The binder, an antibody Fv, covers a largely helical surface of a HigA family addiction module antidote protein from Desulfarculaceae, where nonpolar side chains lie among polar and acidic ones. Every structure and binding outcome here comes from computation rather than experiment.

Target sequence: MYQKETPHPMHPGHVLLDQYLLPQQETISRLARRMKVPQGMLQRVVNGESPLCRALAHKLAQHYDQPVDYWLRLQVRYDQ

Starting binder: VH: EVQLQQSGAELVRPGALVKLSCKASGFTFTDHLMHWVKQRPEQGLELIGWIYPRDGKTIYDPKFQDKASITADTSSNTAYLQLSSLTSEDTAVYYCARLDRGGLDYWGQGTTLTVSS VL: DIKMTQSPSSMSASLGESVTITCKASRDIIRLVSWYQQKPWKSPKTLIYYASKLADGVPSRFSGSGSGQDYSLTISSLESDDTATYYCLQVNYSPSTFGSGTKLELK

Co-folded model of the target and the binder:
């Protein structure tokens, strides 16, 4: 496919930003504090610069009403 | 292909009410914040607000809190901007734009609103 | 509201030169800034998101940088097609805030 007619899956960090953080007016710094994860690690994932690892998937599953597998599948789809 | 098709130009009298539309295609409408942006002649861009079509949540810039009402219809993939109590200050081009990856990556063509007294 | 102070308000430059436009936020916006190009009578076009990520189809002579409160857009090897007004936007804080714009004209 030589055109952008079929969308590439979003990076899981972009899903987190666009569908959870921004709609809920949650900042990266506040979320990192509430989940007890390093802010720099969360920032890199949100920017699409690092993958959403299993450890972060577990933290997100505890924080949002989505299972661990939901988050992991976003990364799998992105990597394909 | 992502497209945002806005409704046509409007010429209205002061005090009137107008409803502008922005029909989305080529993407999942409920996955993206939809922004409305105002630009007066020869002036910069101002955010009016946004709507999250998944749940209807809206946010407005305080300057527009009592002027604008943003809605969305997920069955027609259309966002709406309603403006009330129109004055000459409302004469502008109004854009819709979708948020993706923390930025406004696709913009509608703009709707020109002229409030003539 | 977060204030985005964009400078300069206008500038002139020659083909082939390099120019830099800046935006300073009133608070740390943690790189959640994007840059837009708008030509007369046209909708804005996205150039950069996440401070430094080039949008699809945008030439690599556009680049973004910055962190904290200070961000910049650099256009190298200017072409006549670069005549436009440029805006920054922060999305870290609601409501999102545009810079006031920089009008770039080629001599």
């Amino acid at each position: 496919m030589y055109q952008k007619e079929t969308p590439h899956p979003m990076h899981p960090g972009h899903v987190l930003l666009d569908q959870y953080l921004l709609p809920q007016q949650e900042t990266i710094s506040r979320l990192a504090r509430r989940m007890k994860v390093p802010q720099g690690m969360l920032q890199r994932v949100v920017n699409g610069e690092s993958p959403l690892c299993r450890a972060l998937a577990h933290k997100l599953a505890q924080h949002y009403d989505q299972p661990v597998d939901y988050w992991l599948r976003l990364q799998v789809r992105y990597d394909q | 292909e992502v497209q945002l098709q806005q409704s046509g130009a409007e010429l209205v009298r002061p005090g009137a009410l107008v409803k502008l539309s922005c029909k989305a295609s080529g993407f999942t409408f409920t996955d993206h914040l939809m922004h409305w942006v105002k630009q007066r002649p020869e002036q910069g861009l101002e955010l009016i607000g946004w709507i999250y079509p998944r749940d209807g949540k809206t946010i407005y810039d305080p300057k527009f809190q009592d002027k604008a009402s943003i809605t969305a219809d997920t069955s027609s993939n259309t966002a709406y901007l309603q403006l009330s109590s129109l004055t000459s200050e409302d004469t502008a081009v109004y854009y819709c734009a979708r948020l993706d990856r923390g930025g406004l990556d696709y913009w509608g063509q703009g709707t020109t609103l002229t409030v003539s007294s | 509201d977060i204030k985005m102070t964009q400078s300069p308000s206008s500038m002139s430059a020659s083909l082939g030169e390099s120019v830099t436009i800046t935006c300073k936020a009133s608070r740390d916006i943690i790189r959640l800034v994007s840059w837009y190009q708008q030509k007369p009578w046209k909708s804005p076009k996205t150039l950069i998101y996440y401070a430094s990520k080039l949008a699809d189809g945008v030439p690599s002579r556009f680049s973004g940088s910055g962190s904290g409160q200070d961000y910049s857009l650099t256009i190298s090897s200017l072409e006549s097609d670069d005549t436009a007004t440029y805006y920054c936007l922060q999305v870290n804080y609601s409501p999102s805030t545009f810079g006031s714009g920089t009008k770039l004209e080629l001599k």

Numbering is sequential along each chain. Each step modifies the incumbent, the best design so far.

## Step 1

Would I regret ordering heavy-chain Leu33 to Phe with light-chain Asn92 to Tyr?

Probably; predicted binding gets worse. In the incumbent, Leu33 rests against target Leu22 and Pro23, while Asn92 grazes target Thr27. The larger rings may crowd these sites, but the variant cannot be placed reliably, so its contacts are unknown.

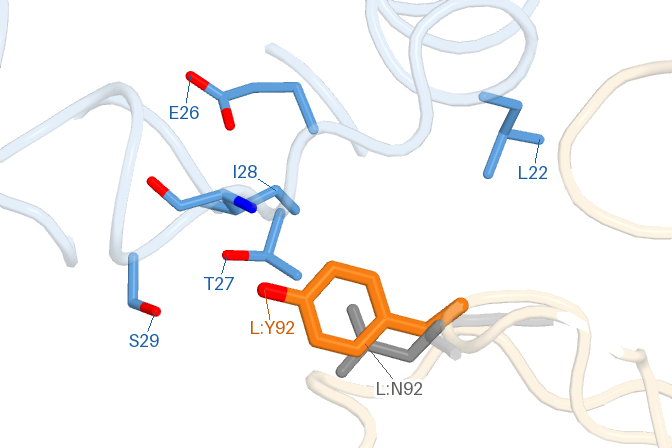
Light-chain Asn92 (gray) to Tyr (orange), with target residues including Thr27, Ile28 and Ser29 in blue. Here and below, any dashes link polar atoms that lie close in one sampled model; some don't hold up in repeat predictions, and the text doesn't count them.

## Step 2

How does binding shift, if at all, with heavy-chain Trp50 to Tyr and Leu99 to Arg?

It is predicted to shift downward. Trp50 covers target Pro23, and Leu99 meets target Leu22. No dependable pose emerges, though a smaller ring and a new charge plausibly suit this nonpolar patch less well.

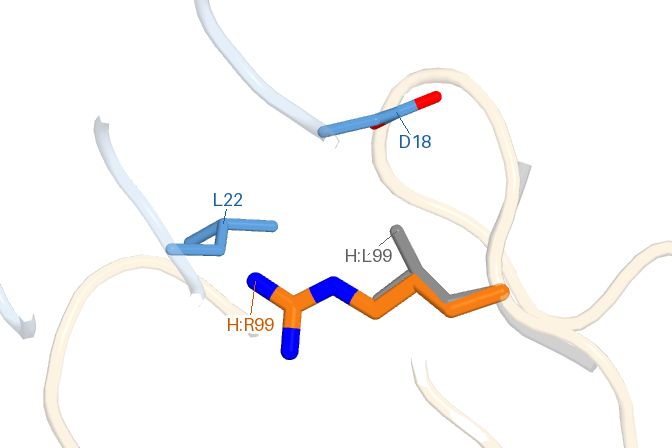
Heavy-chain Leu99 to Arg, with target Asp18 and Leu22.

## Step 3

Is binding lower or higher after heavy-chain Asp31 to Asn and Asp100 to Ser?

Higher in the model, and both substitutions carry forward. In CDR-H1, Asp31 only brushes target Gln19, whereas Asn settles against it. In CDR-H3, Asp100 sits near the similarly negative target Asp18, whereas Ser lightly touches Asp18 and Met10. Relief of repulsion is a likely contributor, but neither substitution is tested alone.

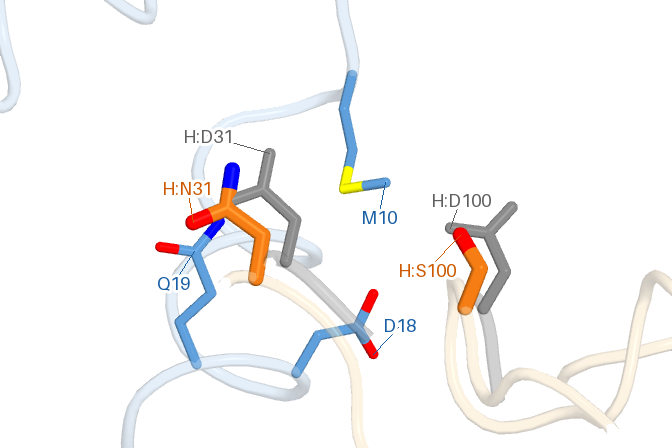
Heavy-chain Asp31 to Asn and Asp100 to Ser, with target Met10, Asp18 and Gln19.

## Step 4

Is heavy-chain Leu33 to Trp, with light-chain Arg31 to Tyr and Tyr50 to Trp, an order I'd regret?

Very likely; computed binding gets far worse. Leu33 lies on target Leu22 and Pro23, Arg31 skims target Asn47 and Glu49, and Tyr50 hydrogen-bonds to that same Asn47. The new aromatic groups may not fit, though the variant's placement is too uncertain to tell.

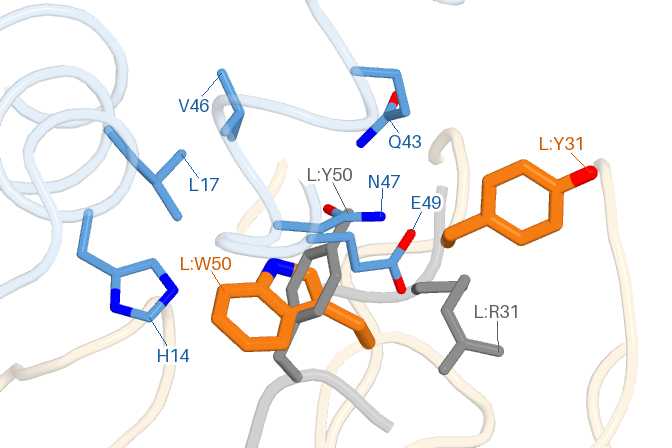
Light-chain Tyr50 to Trp and Arg31 to Tyr, with target residues including His14, Asn47 and Glu49.

## Step 5

Can you tell how binding shifts with heavy-chain Leu99 to Gln?

The prediction shifts downward. Leu packs against target Leu22, but Gln makes only glancing contact with Leu22 and Asp18. Light-chain Ile30 also loses its packing against target Ile28. A polar amide seems a poor replacement for hydrocarbon here.

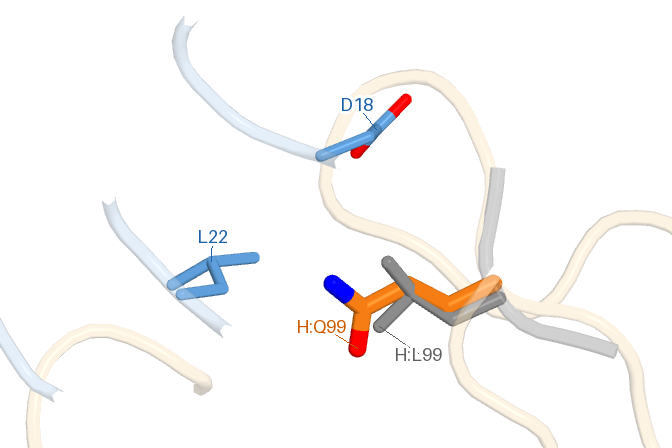
Heavy-chain Leu99 to Gln, with target Asp18 and Leu22.

## Step 6

Is binding lower or higher after heavy-chain Gly102 to Leu, with light-chain Tyr49 to Ile and Lys53 to Arg?

Far lower, as modelled. The Gly102 backbone hydrogen-bonds to target Asp18, framework Tyr49 has no steady target contact, and Lys53 grazes target Asn47. Adding a side chain at the glycine could disturb that bond, but there is no trustworthy pose to confirm it.

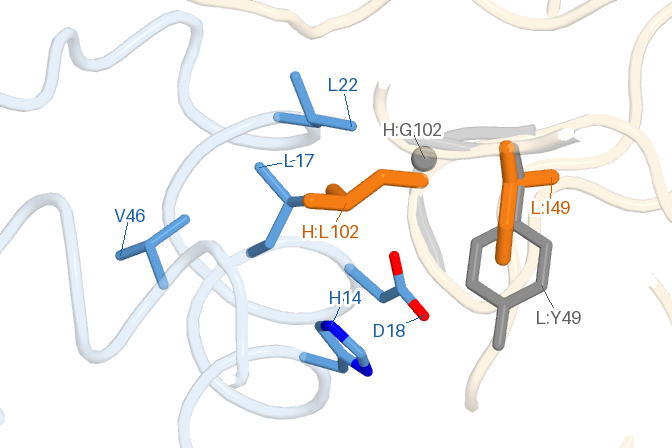
Heavy-chain Gly102 to Leu and light-chain Tyr49 to Ile, with target residues including His14, Leu17 and Asp18.

## Step 7

Would I regret choosing heavy-chain Tyr52 to Asp, with light-chain Arg31 to Tyr and Lys53 to Asn?

Probably; predicted binding falls sharply. Tyr52 lies against target Gln19 and Pro23 and bonds to the Gln19 backbone, while the two light-chain residues make only faint contacts. The new contacts are unresolved, but trading the ring for a charge is a plausible cost.

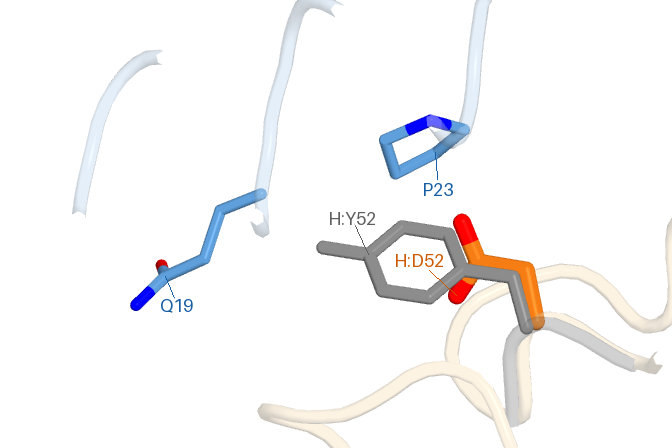
Heavy-chain Tyr52 to Asp, with target Gln19 and Pro23.

## Step 8

Which way does binding move with heavy-chain Asn31 to Arg and Leu99 to Lys, plus light-chain Ile30 to Asn?

It moves far downward in the model. Asn31 meets target Gln19, Leu99 meets target Leu22, and Ile30 meets target Ile28 and Gln43. All three packing residues change together and no clear pose results, so the loss cannot be assigned to one.

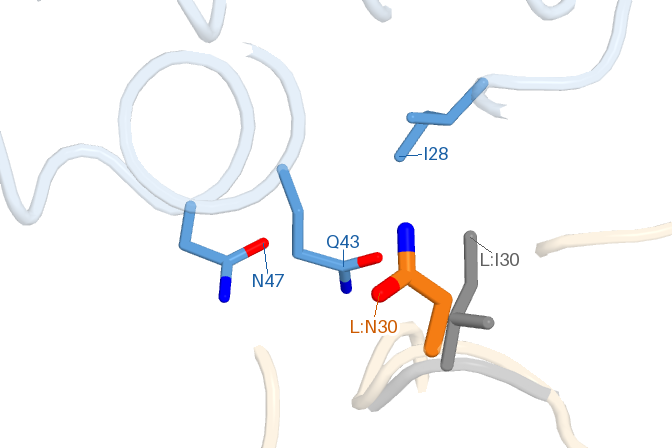
Light-chain Ile30 to Asn, with target Ile28, Gln43 and Asn47.

## Step 9

Is binding weaker or stronger after heavy-chain Leu99 to Asn?

It is predicted to be much weaker. The variant has no reliable placement, but Asn is polar like Gln and shorter, which supports the inference that target Leu22 favors a nonpolar partner.

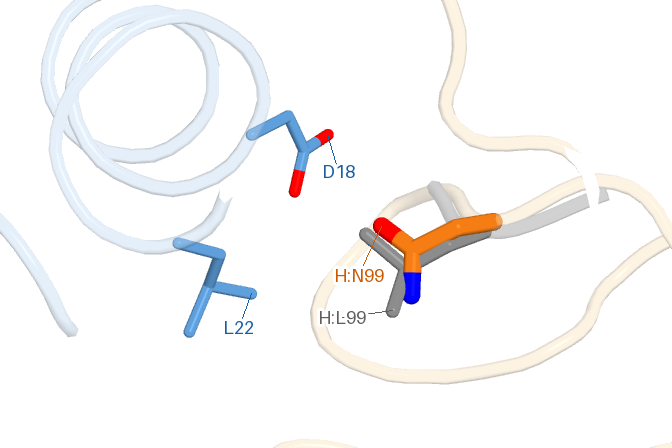
Heavy-chain Leu99 to Asn, with target Asp18 and Leu22.

## Step 10

Would I regret ordering heavy-chain Lys57 to Tyr and Arg101 to Glu, plus light-chain Arg31 to Asn?

Very likely; modelled binding gets far worse. Lys57 bonds to the backbone of target Pro23, and Arg31 skims target Asn47 and Glu49. Arg101 leans on target His14 and bonds through its backbone to target Asp18. Glu might repel Asp18, although the new arrangement is uncertain.

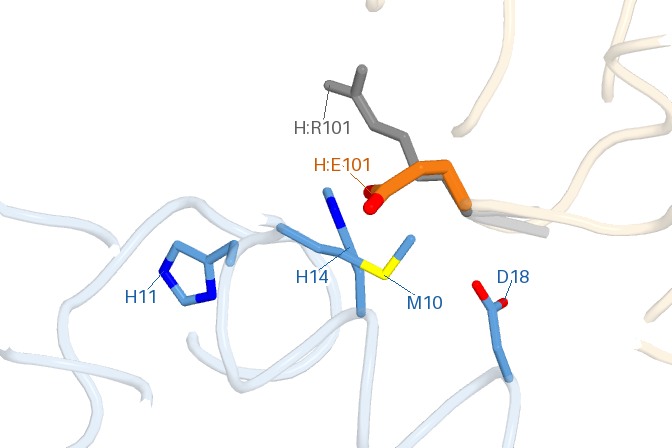
Heavy-chain Arg101 to Glu, with target Met10, His11, His14 and Asp18.

## Step 11

How does binding shift, if at all, with heavy-chain Ser100 to Val and Arg101 to Phe?

Computed binding shifts steeply downward. The original pair sits by target Met10, His14 and Asp18. A branched side chain beside a rigid ring might distort this loop, but the variant's contacts cannot be established.

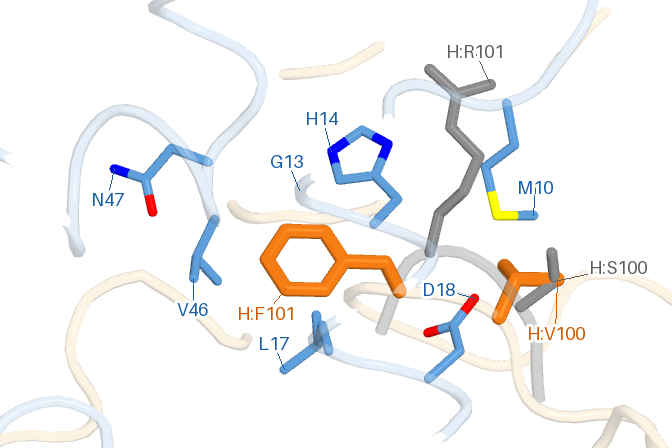
Heavy-chain Arg101 to Phe and Ser100 to Val, with target residues including Met10, His14 and Asp18.

## Step 12

Is binding lower or higher after light-chain Ile30 to Glu?

Far higher by prediction, making this the incumbent. In CDR-L1, Ile packs against target Ile28 and Gln43. Glu instead hydrogen-bonds to the backbones of target Ile28 and Ser29 and to the Ser29 side chain, keeping its own backbone bond to Gln43. Ile28 and Ser29 begin a helix, where exposed backbone NH groups probably welcome a carboxylate. Light-chain Lys53 also gains packing and a salt bridge with target Glu49.

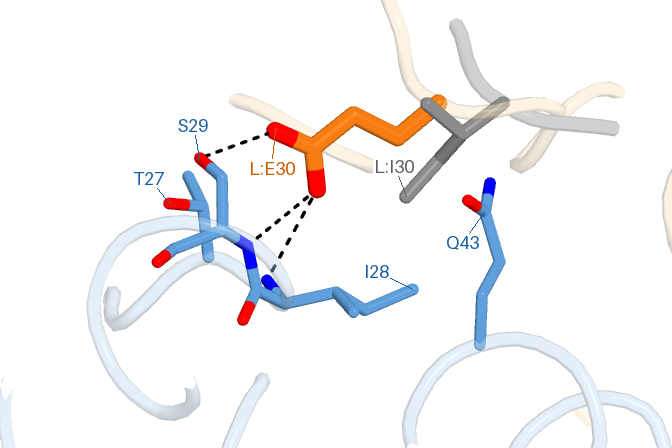
Light-chain Ile30 to Glu, with target Thr27, Ile28, Ser29 and Gln43.

## Step 13

Is heavy-chain Asp55 to Asn and Ser100 to Arg, with light-chain Glu30 to Ile, a combination I'd regret?

Probably; expected binding gets much worse. Asp55 has no steady target contact, and Ser100 brushes target Met10 and Asp18. The pose is uncertain, but Ile cannot make the side-chain hydrogen bonds of Glu30, which likely explains at least part of the loss.

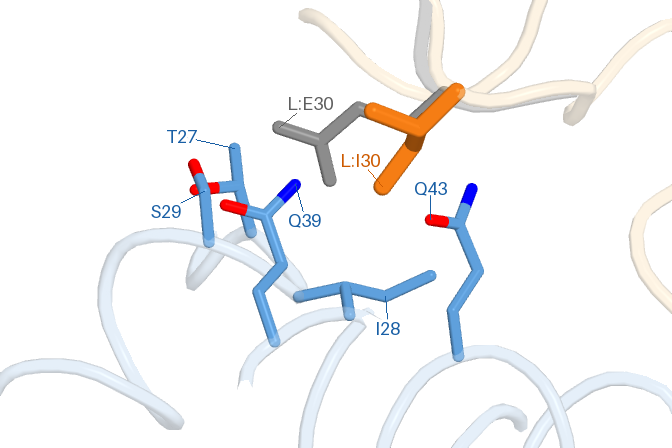
Light-chain Glu30 to Ile, with target residues including Ile28, Ser29 and Gln43.

## Step 14

Can you tell how binding shifts with heavy-chain Leu33 to Phe and Lys57 to Glu?

It shifts far downward in the prediction. Leu33 contacts target Leu22 and Pro23, and Lys57 bonds to the Pro23 backbone. Phe may be too bulky, and Glu cannot ordinarily donate that bond, but without a settled pose both explanations remain tentative.

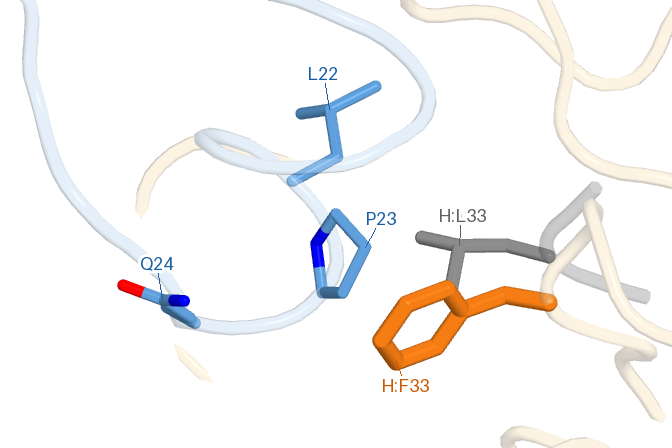
Heavy-chain Leu33 to Phe, with target Leu22, Pro23 and Gln24.

## Step 15

Is binding lower or higher after heavy-chain Arg101 to Gly and Gly102 to Arg, plus light-chain Tyr93 to Phe?

Much lower, as computed. Both heavy-chain residues bond through their backbones to target Asp18, Arg101 covers target Met10 and His14, and Tyr93 rests on target Thr27. Moving the arginine along may upset the loop's fit, though the resulting contacts are unknown.

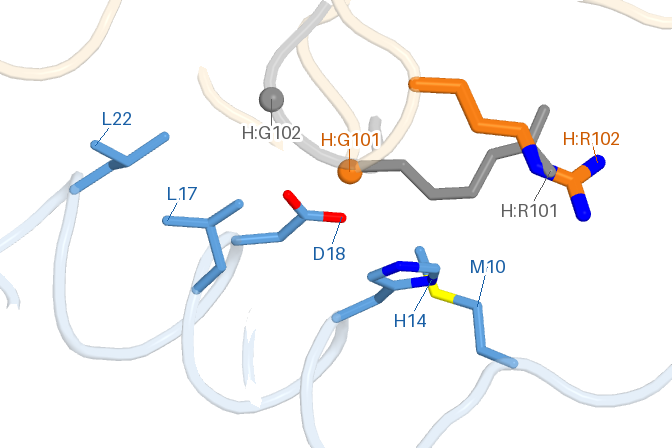
Heavy-chain Arg101 to Gly and Gly102 to Arg, with target residues including Met10, His14 and Asp18.

## Step 16

Would I regret ordering light-chain Lys53 to His?

Not really; predicted binding is about the same, and the incumbent keeps Lys. His replaces the salt bridge to target Glu49 with a hydrogen bond, still packs there, and adds contact with target Asn47. These changes seem to balance.

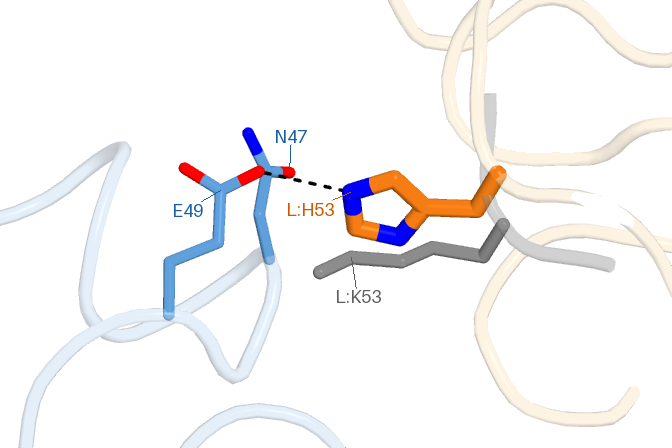
Light-chain Lys53 to His, with target Asn47 and Glu49.

## Step 17

How does binding shift with heavy-chain Tyr52 to Phe, Asp55 to Asn and Gly103 to His?

It shifts upward in the model, and all three are kept. Phe52 gives up the hydrogen bond to the backbone of target Gln19, packing against Gln19 as well as Pro23. Positions 55 and 103 have no steady target contact before or after, and light-chain Glu30 loses its backbone bond to target Gln43. The contacts do not clearly explain the gain.

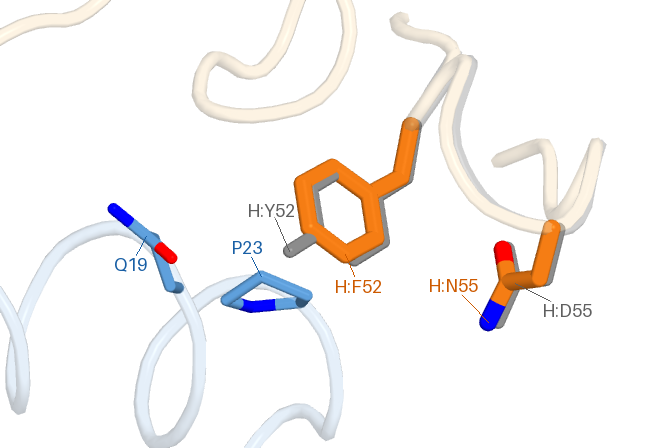
Heavy-chain Tyr52 to Phe and Asp55 to Asn, with target Gln19 and Pro23.

## What the predictions favor

The best design comes from step 17 and is predicted to bind far better than the start, with a confidently modelled interface. It carries heavy-chain Asn31, Phe52, Asn55, Ser100 and His103, plus light-chain Glu30.

Final binder: VH: EVQLQQSGAELVRPGALVKLSCKASGFTFTNHLMHWVKQRPEQGLELIGWIFPRNGKTIYDPKFQDKASITADTSSNTAYLQLSSLTSEDTAVYYCARLSRGHLDYWGQGTTLTVSS VL: DIKMTQSPSSMSASLGESVTITCKASRDIERLVSWYQQKPWKSPKTLIYYASKLADGVPSRFSGSGSGQDYSLTISSLESDDTATYYCLQVNYSPSTFGSGTKLELK

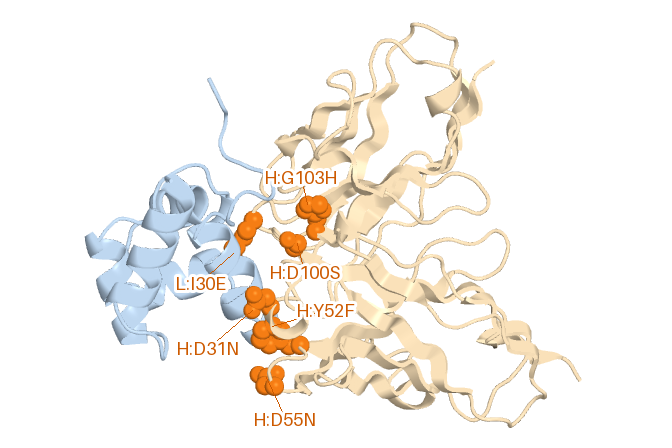
The final complex, with the target pale blue, the binder pale orange and side chains that differ from the start as orange spheres.

The predictions favor nonpolar cover over target Leu22 and Pro23, supplied by heavy-chain leucines at 33 and 99 and aromatic rings at 50 and 52. Around target Asp18 and Gln19, they favor neutral heavy-chain residues at 31 and 100, tested as a pair, while retaining hydrogen bonds from heavy-chain Arg54 and the backbones of Arg101 and Gly102. The clearest single gain is light-chain Glu30 at the helix beginning with target Ile28 and Ser29. Near target Glu49, light-chain position 53 accepts Lys or His.

They argue against polar residues at heavy-chain 99. On weaker evidence from combined substitutions, they also disfavor aromatic bulk at heavy-chain 33 and replacing heavy-chain Lys57, Arg101 or Gly102.